# Reshaping a nanobody against maltose acetyltransferase

The target is a maltose acetyltransferase from Corynebacterium, possibly just one domain of it. The site is a surface of loops that mixes acidic side chains with nonpolar patches. No binder here has been made or assayed, so every structure and binding effect is a computed prediction.

Target sequence: MIASAGWEIAHPIVVGKQAWLGAGVIVLPGVTIGERAVIGAGSVVTHDIPDDTIAYGNPARVIRTANPHTTYEL

Starting nanobody, 126 residues: QVQLQESGGGLVQAGGSLTLSCAVSGLTYTIKAMGWFRQAPGKEREFVAAINLKDGSTYYTDSVKGRFTISRDNAKNTVFLQMNSLKPEDTAVYYCAASGLSRYRVNTDERKYHYWGQGTQVTVSS

Predicted structure:
Amino acid sequence: MIASAGWEIAHPIVVGKQAWLGAGVIVLPGVTIGERAVIGAGSVVTHDIPDDTIAYGNPARVIRTANPHTTYEL
Amino acid sequence: QVQLQESGGGLVQAGGSLTLSCAVSGLTYTIKAMGWFRQAPGKEREFVAAINLKDGSTYYTDSVKGRFTISRDNAKNTVFLQMNSLKPEDTAVYYCAASGLSRYRVNTDERKYHYWGQGTQVTVSS
Repeated sequence: MIASAGWEIAHPIVVGKQAWLGAGVIVLPGVTIGERAVIGAGSVVTHDIPDDTIAYGNPARVIRTANPHTTYEL
Repeated sequence: QVQLQESGGGLVQAGGSLTLSCAVSGLTYTIKAMGWFRQAPGKEREFVAAINLKDGSTYYTDSVKGRFTISRDNAKNTVFLQMNSLKPEDTAVYYCAASGLSRYRVNTDERKYHYWGQGTQVTVSS
């Protein structure tokens, strides 16, 4: 077990429940990725990604809301 | 695109009460949490209270606990801050804020709130 003594958390990264991160995603310090958010592979996440959204790119940007009833966000 | 509008600020004597309201319009289904922040003259903006819109959980900074109550209406498009037993130290501009993040439902870090109202002045006289 890696000991946590002396570990300093200045800007934690938080990943919400059921979030899906593609391969090779980089998340910067202090970023929160929302619950059920989807991050496209190879993305660089520099800002918070809201719940129930799909984001992609470098820097990652929200490209749509993952509303299960309607996805007209273009 | 979410828009927030505060109301209910004003002048009140110490020991008195005020209710602040925050009306939310636009893409309201994208909002997962609401909070109130305040900024006194010459001080940094500070967290006051928050409510998780999914489960109704509430959180307060220590200095207002027991005196302030955050709540929401039945339609869930208006959030309130009931302020009782007001003190001169509560004098500030009060801001309504909203977050698209529900994890940890409360963040005292204003950077986790992505939409902000214009602020409403609350002045408590002795």

Numbering is sequential along each chain and follows no antibody scheme. At the start, the binder's third recognition loop, CDR3, makes most of the contacts, notably with target Thr32, Asp48 and Asp51, while binder Lys32 in CDR1 pairs with target Asp52. Each candidate is built from, and compared with, the best design so far: the incumbent.

## p.Lys112Ile

What happens when a CDR3 lysine becomes isoleucine?

Prediction: Binding is computed to be weaker, and the incumbent stays. Binder Lys112 forms a salt bridge with target Asp48 and hydrogen-bonds to target Thr32 and the Gly30 backbone. Isoleucine's side chain can do none of this, a likely cause, although the candidate cannot be placed reliably enough to inspect.

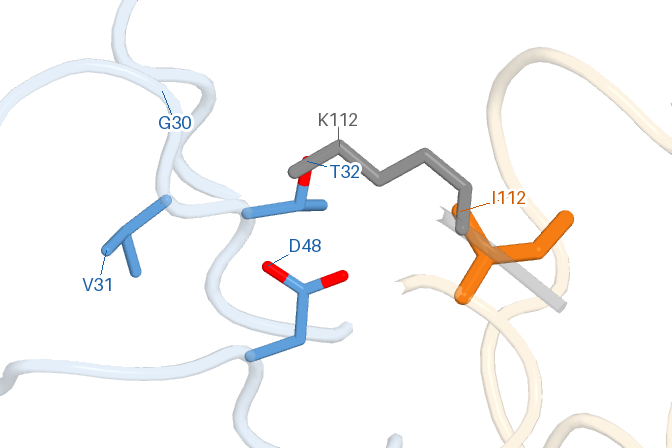
The p.Lys112Ile change near target Gly30, Thr32 and Asp48, with the old side chain gray, the new one orange and target residues blue. The close-ups each come from a single predicted structure, whose polar contacts are dashed; the discussion ignores those that don't recur across predictions.

## p.Arg103Ile

And if isoleucine replaces a CDR3 arginine?

Prediction: Predicted binding is stronger, and the change is carried forward. Binder Arg103 rests against target Val14 with no salt bridge. Ile103 touches both Val14 and Gly16, and binder Lys112 now also leans on target Thr32. A branched hydrocarbon probably suits this nonpolar patch better than an unpaired charge.

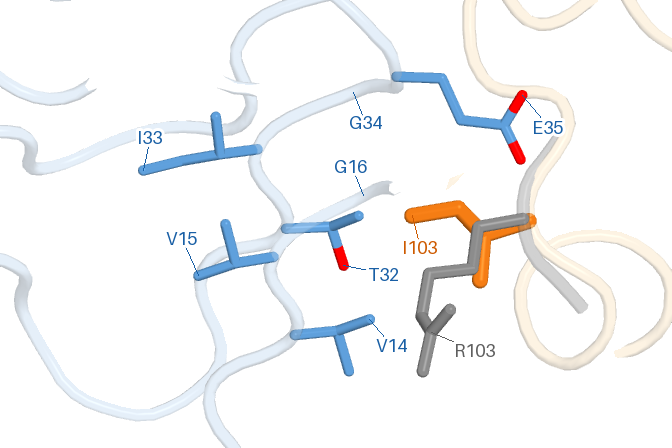
The p.Arg103Ile change beside target Val14 and Gly16.

## p.Lys112Ser

How does a small polar residue fare at position 112?

Prediction: The change is computed to be unfavorable and is dropped. Binder Ser112 only grazes target Asp48, lysine's salt bridge and hydrogen bonds are gone, and the binder repositions. Taken with the isoleucine result, this suggests that the position needs reach and positive charge.

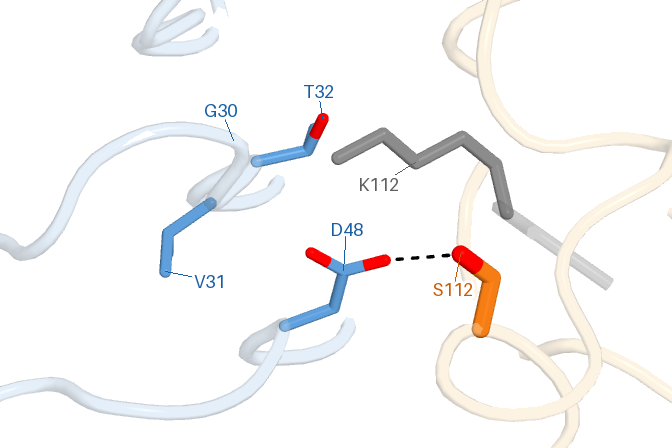
The p.Lys112Ser change near target Gly30, Thr32 and Asp48.

## p.Tyr104Asp/p.Arg105Leu

What follows from putting aspartate and leucine side by side in CDR3?

Prediction: Predicted binding is stronger, and this candidate becomes the incumbent. Neither old residue has a lasting target contact. In an adjusted pose, binder Leu105 lies against target Thr32, and binder His114 fits closer to target Asp48. Binder Asp104, however, sits near the like charge of target Glu35. New nonpolar contact may outweigh that repulsion, but neither change can take the credit alone.

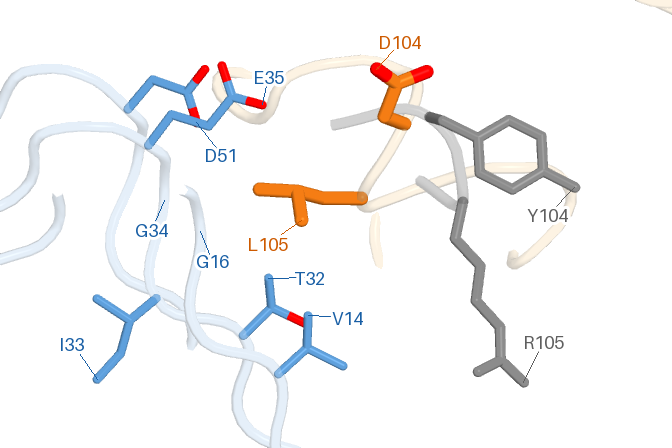
The p.Tyr104Asp/p.Arg105Leu changes near target Val14, Thr32 and Glu35, with the old binder laid onto the new pose.

## p.Lys32Leu/p.Lys112Arg

What if one lysine, in CDR1, becomes leucine while another, in CDR3, becomes arginine?

Prediction: Predicted binding is much weaker, so neither change is kept. Binder Arg112 reproduces lysine's polar contacts with target Gly30, Thr32 and Asp48. Binder Leu32 still touches target Asp51 and escapes repulsion from Arg36, but gives up the salt bridge to Asp52. That loss is the likelier cause, though the pairing leaves it unproven.

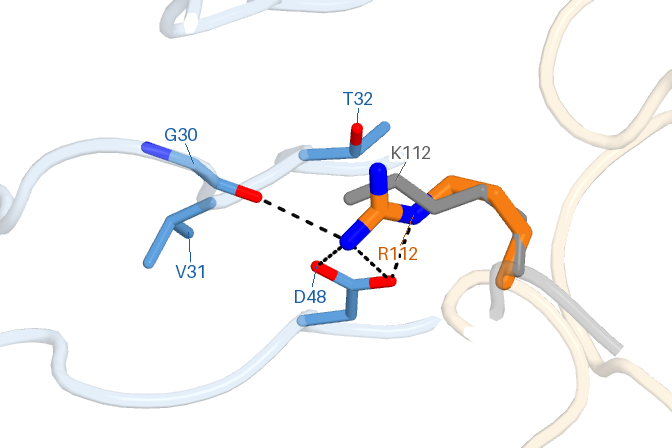
The p.Lys112Arg change near target Gly30, Thr32 and Asp48.

## p.Gly100Leu/p.Ser102Arg

How do two larger side chains affect the start of CDR3?

Prediction: The pair is computed to be strongly unfavorable and is discarded. Binder Leu100 reaches target Pro50, and binder Arg102 forms a salt bridge with target Glu35. Yet both positions lose their backbone hydrogen bonds to target Asp51, and the binder moves. The new side-chain contacts apparently cannot repay the loss of that backbone pairing.

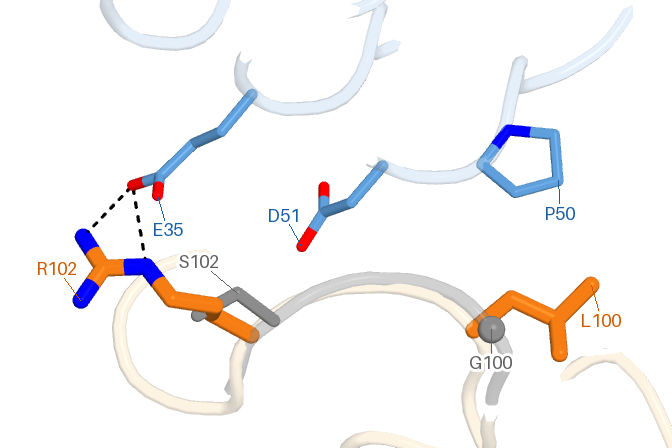
The p.Gly100Leu/p.Ser102Arg changes near target Glu35, Pro50 and Asp51.

## p.Asn107Leu

Does it matter if a mid-CDR3 asparagine becomes leucine?

Prediction: Binding is computed to be stronger, giving a new incumbent. Neither residue at binder position 107 holds a steady target contact, but the pose changes. Binder Lys54 gains a salt bridge to target Glu35, and binder Ile103 regains contact with target Val14 and Gly16. Like-charge encounters also disappear, between binder Lys32 and target Arg36 and between binder Asp104 and target Glu35. The effect seems indirect, perhaps acting through loop shape.

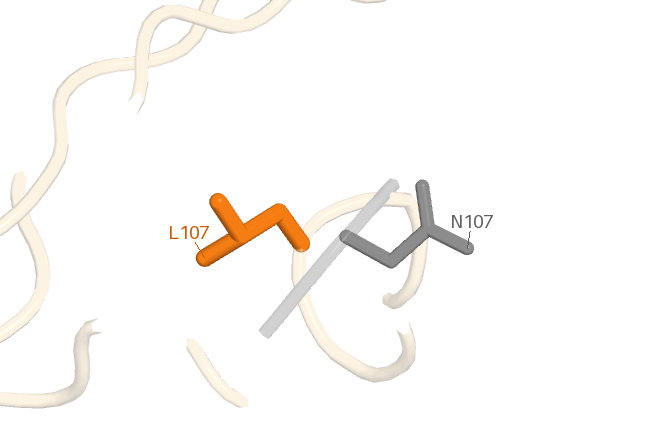
The p.Asn107Leu change, with no target residue close enough to be drawn.

## p.Leu105Arg

What does restoring arginine at position 105 do?

Prediction: Predicted binding is essentially unchanged, and leucine stays. Binder Leu105 now lies against target Val14, and arginine does likewise, presumably through its hydrocarbon stem. In this setting, leucine has no clear advantage.

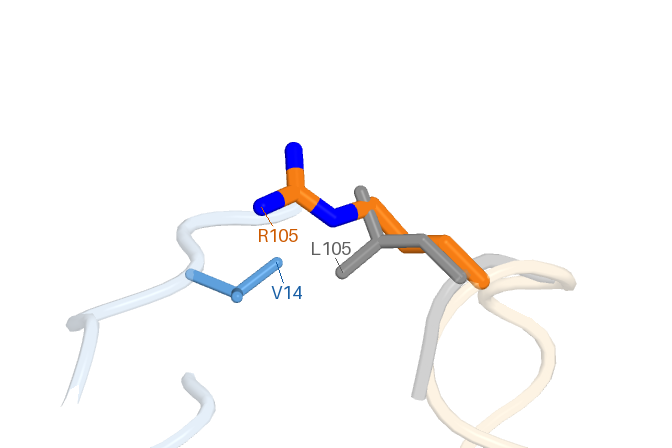
The p.Leu105Arg change beside target Val14.

## p.Leu53Val

What comes of shortening a CDR2 leucine to valine?

Prediction: Predicted binding is weaker, and the incumbent holds. Binder Leu53 meets Leu74 at the target's C-terminal end, a contact valine does not maintain. The binder also moves, separating its Lys54 from target Glu35 and its Ile103 from target Val14 and Gly16. This hydrophobic contact may help hold the whole orientation.

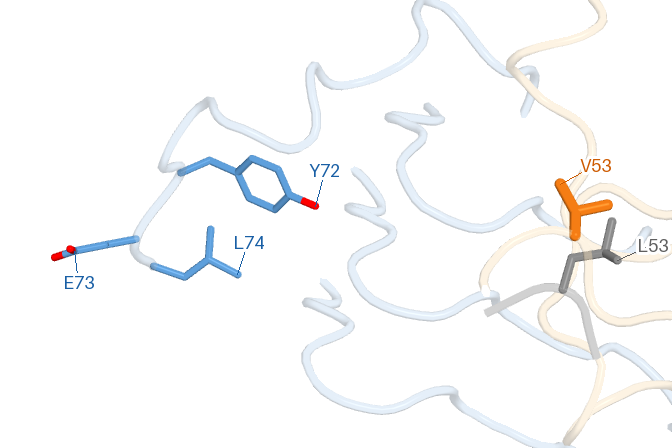
The p.Leu53Val change near target Tyr72, Glu73 and Leu74.

## p.Gly100Leu/p.His114Phe

What about hydrophobic residues at both ends of CDR3?

Prediction: The pair is computed to be roughly neutral and is not adopted. Binder Leu100 and Phe114 both settle against target Pro50, while histidine's hydrogen bond to target Asp48 is lost, so gains and losses may cancel. This time Leu100 keeps its backbone bond to target Asp51, showing that leucine need not break it.

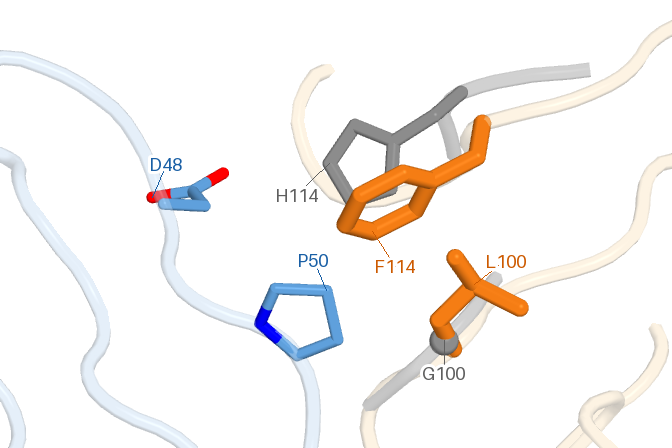
The p.Gly100Leu/p.His114Phe changes near target Asp48 and Pro50.

## p.Leu53Trp

How does a large aromatic ring compare with leucine at position 53?

Prediction: The change is computed to be unfavorable, so leucine remains. Despite its size, binder Trp53 makes no lasting contact with target Leu74. The binder moves and sheds the same Lys54 and Ile103 contacts as with valine. Since smaller and larger replacements both fall short, shape seems to matter beyond hydrophobicity.

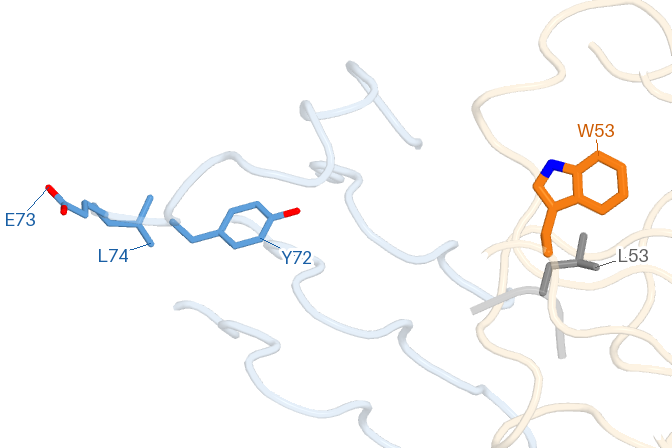
The p.Leu53Trp change near target Tyr72, Glu73 and Leu74.

## p.Leu105Tyr/p.His114Gly

What if CDR3 gains a ring at one position and loses a ring at another?

Prediction: Binding is computed to be far weaker, and the candidate is set aside. Binder Tyr105 spreads over target Val14, Gly16 and Thr32 and hydrogen-bonds to Glu35, while binder Gly114 loses the link to target Asp48. In the altered pose, binder Ile103 and Lys54 lose their hold on Val14, Gly16 and Glu35. Tyrosine may simply displace its neighbors, though glycine could share the blame.

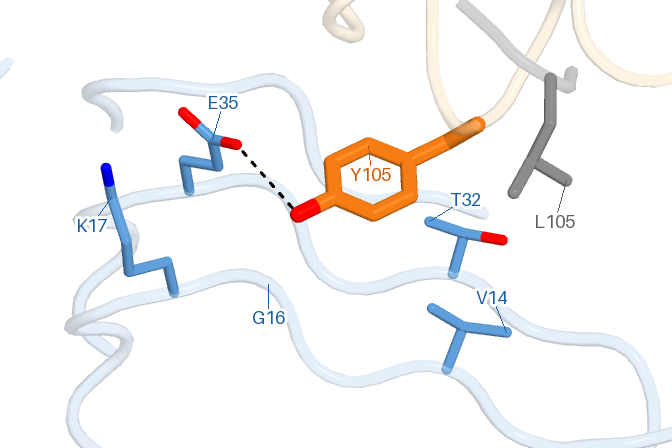
The p.Leu105Tyr change near target Val14, Gly16, Thr32 and Glu35, with the old binder laid onto the new pose.

## p.Gly100Ser

What is the effect of serine alone at position 100?

Prediction: Predicted binding is weaker, and glycine is retained. Binder Ser100 keeps the backbone bond to target Asp51 and adds contact with Pro50, so the contacts do not explain the decline.

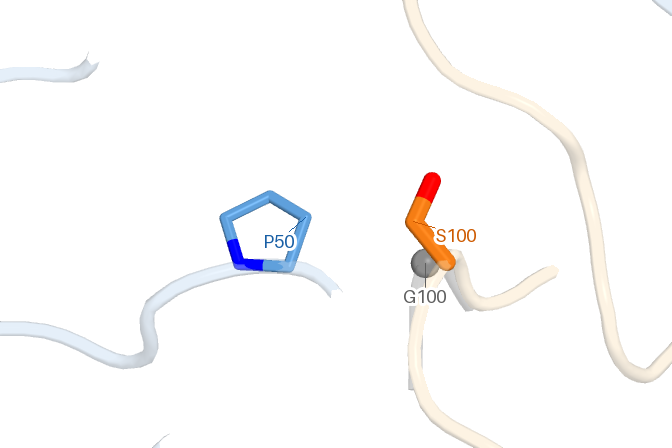
The p.Gly100Ser change beside target Pro50.

## p.Met34Tyr/p.His114Lys

How does tyrosine in CDR1 combine with lysine in CDR3?

Prediction: Predicted binding is about the same, and the incumbent stands. Binder Met34 only brushes target Leu74, and binder His114 hydrogen-bonds to target Asp48. Neither replacement engages the target consistently, so the histidine bond looks dispensable here. Placing a lysine near an acid does not guarantee a salt bridge.

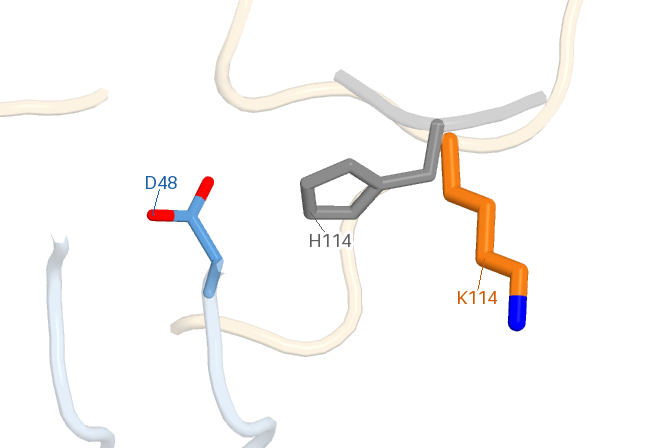
The p.His114Lys change near target Asp48.

## p.Lys32Leu/p.Lys54Trp

What happens when lysines in CDR1 and CDR2 both turn hydrophobic?

Prediction: The pair is computed to be highly unfavorable and is not kept. In the incumbent, binder Lys32 pairs with target Asp52 and hydrogen-bonds to the Thr70 backbone, binder Lys54 pairs with target Glu35, and both lie along target Tyr72. The candidate has no dependable pose. Removing positive charge from this acidic surface is a plausible cause, but the two changes cannot be separated.

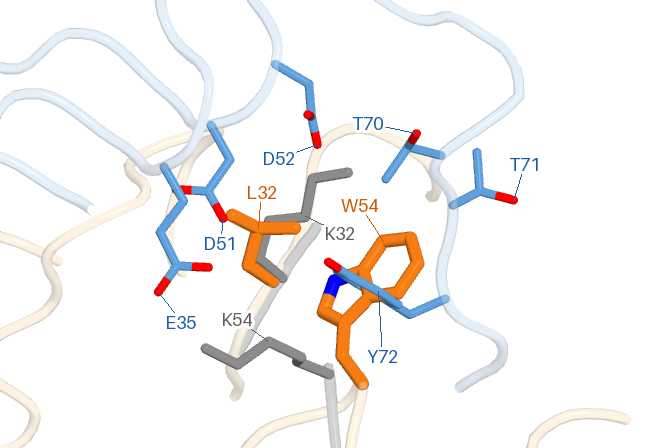
The p.Lys32Leu/p.Lys54Trp changes near target Glu35, Asp52, Thr70 and Tyr72, with the variant laid onto the earlier design's pose.

## p.Leu101Ile

How much does swapping a CDR3 leucine for its isomer matter?

Prediction: Predicted binding is much weaker, so leucine stays. Binder Ile101 keeps contact with target Thr32 and Asp48 and adds Gly34. Elsewhere, binder Lys54 loses its salt bridge to target Glu35, and binder Lys112 its hydrogen bond to target Gly30. Branching closer to the backbone may disturb how the loop sits.

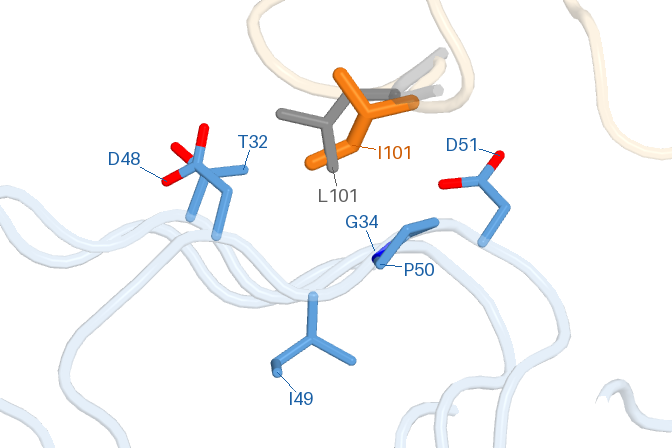
The p.Leu101Ile change near target Thr32, Gly34 and Asp48.

## p.Ser102Gly

What results from removing the side chain at position 102?

Prediction: The change is computed to be about neutral, and serine stays. Binder Gly102 loses the side-chain hydrogen bond to target Asp51 but keeps the backbone one, with small rearrangements in neighboring contacts. The hydroxyl appears to add little.

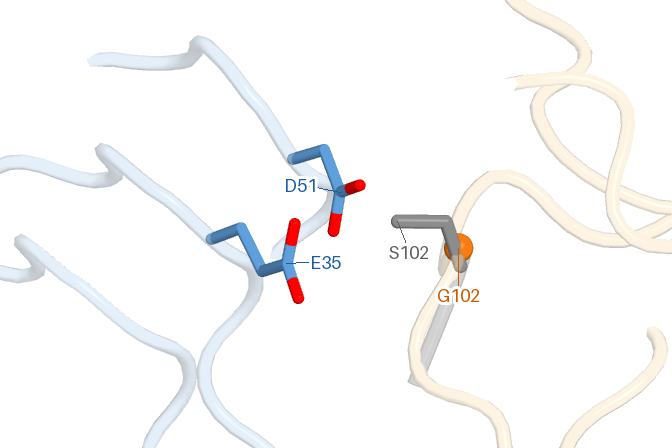
The p.Ser102Gly change near target Glu35 and Asp51.

## The resulting design

The best design carries p.Arg103Ile/p.Tyr104Asp/p.Arg105Leu/p.Asn107Leu. Its predicted binding is much stronger than that of the starting nanobody, and its interface is modelled with confidence.

Final sequence: QVQLQESGGGLVQAGGSLTLSCAVSGLTYTIKAMGWFRQAPGKEREFVAAINLKDGSTYYTDSVKGRFTISRDNAKNTVFLQMNSLKPEDTAVYYCAASGLSIDLVLTDERKYHYWGQGTQVTVSS

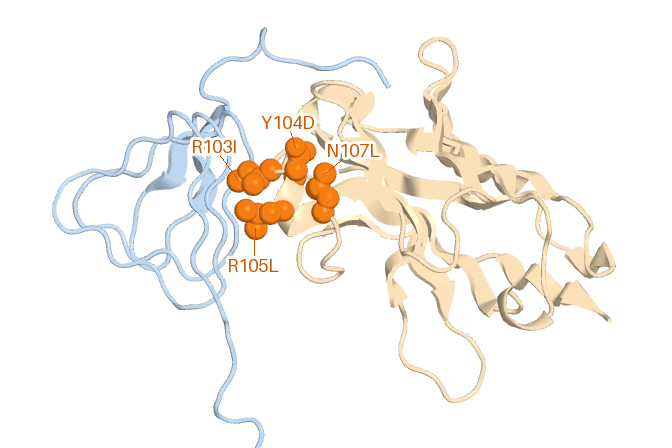
The whole final complex, with the target pale blue, the binder pale orange and the side chains that differ from the start as orange spheres.

## What this target wants from a binder

The predictions favor long, positive side chains facing the target's acids. The clearest case is binder Lys112, reaching target Asp48, Thr32 and Gly30. Binder Lys32 at target Asp52 and Lys54 at target Glu35 also appear valuable, though they are changed only in pairs.

Nonpolar contacts are favored in specific shapes: binder Leu101 against target Thr32 and Asp48, Ile103 over target Val14 and Gly16, and Leu53 against target Leu74. Binder positions 100 and 102 do best when their backbone bonds to target Asp51 survive, with glycine a sound choice at 100 and serine or glycine at 102. Leucine at binder position 107 helps without steady target contact, while positions 105 and 114 tolerate some substitutions.

The predictions argue against stripping charge from those lysines, resizing Leu53, moving the branch of Leu101, or adding bulky side chains whose new contacts come at the expense of established ones.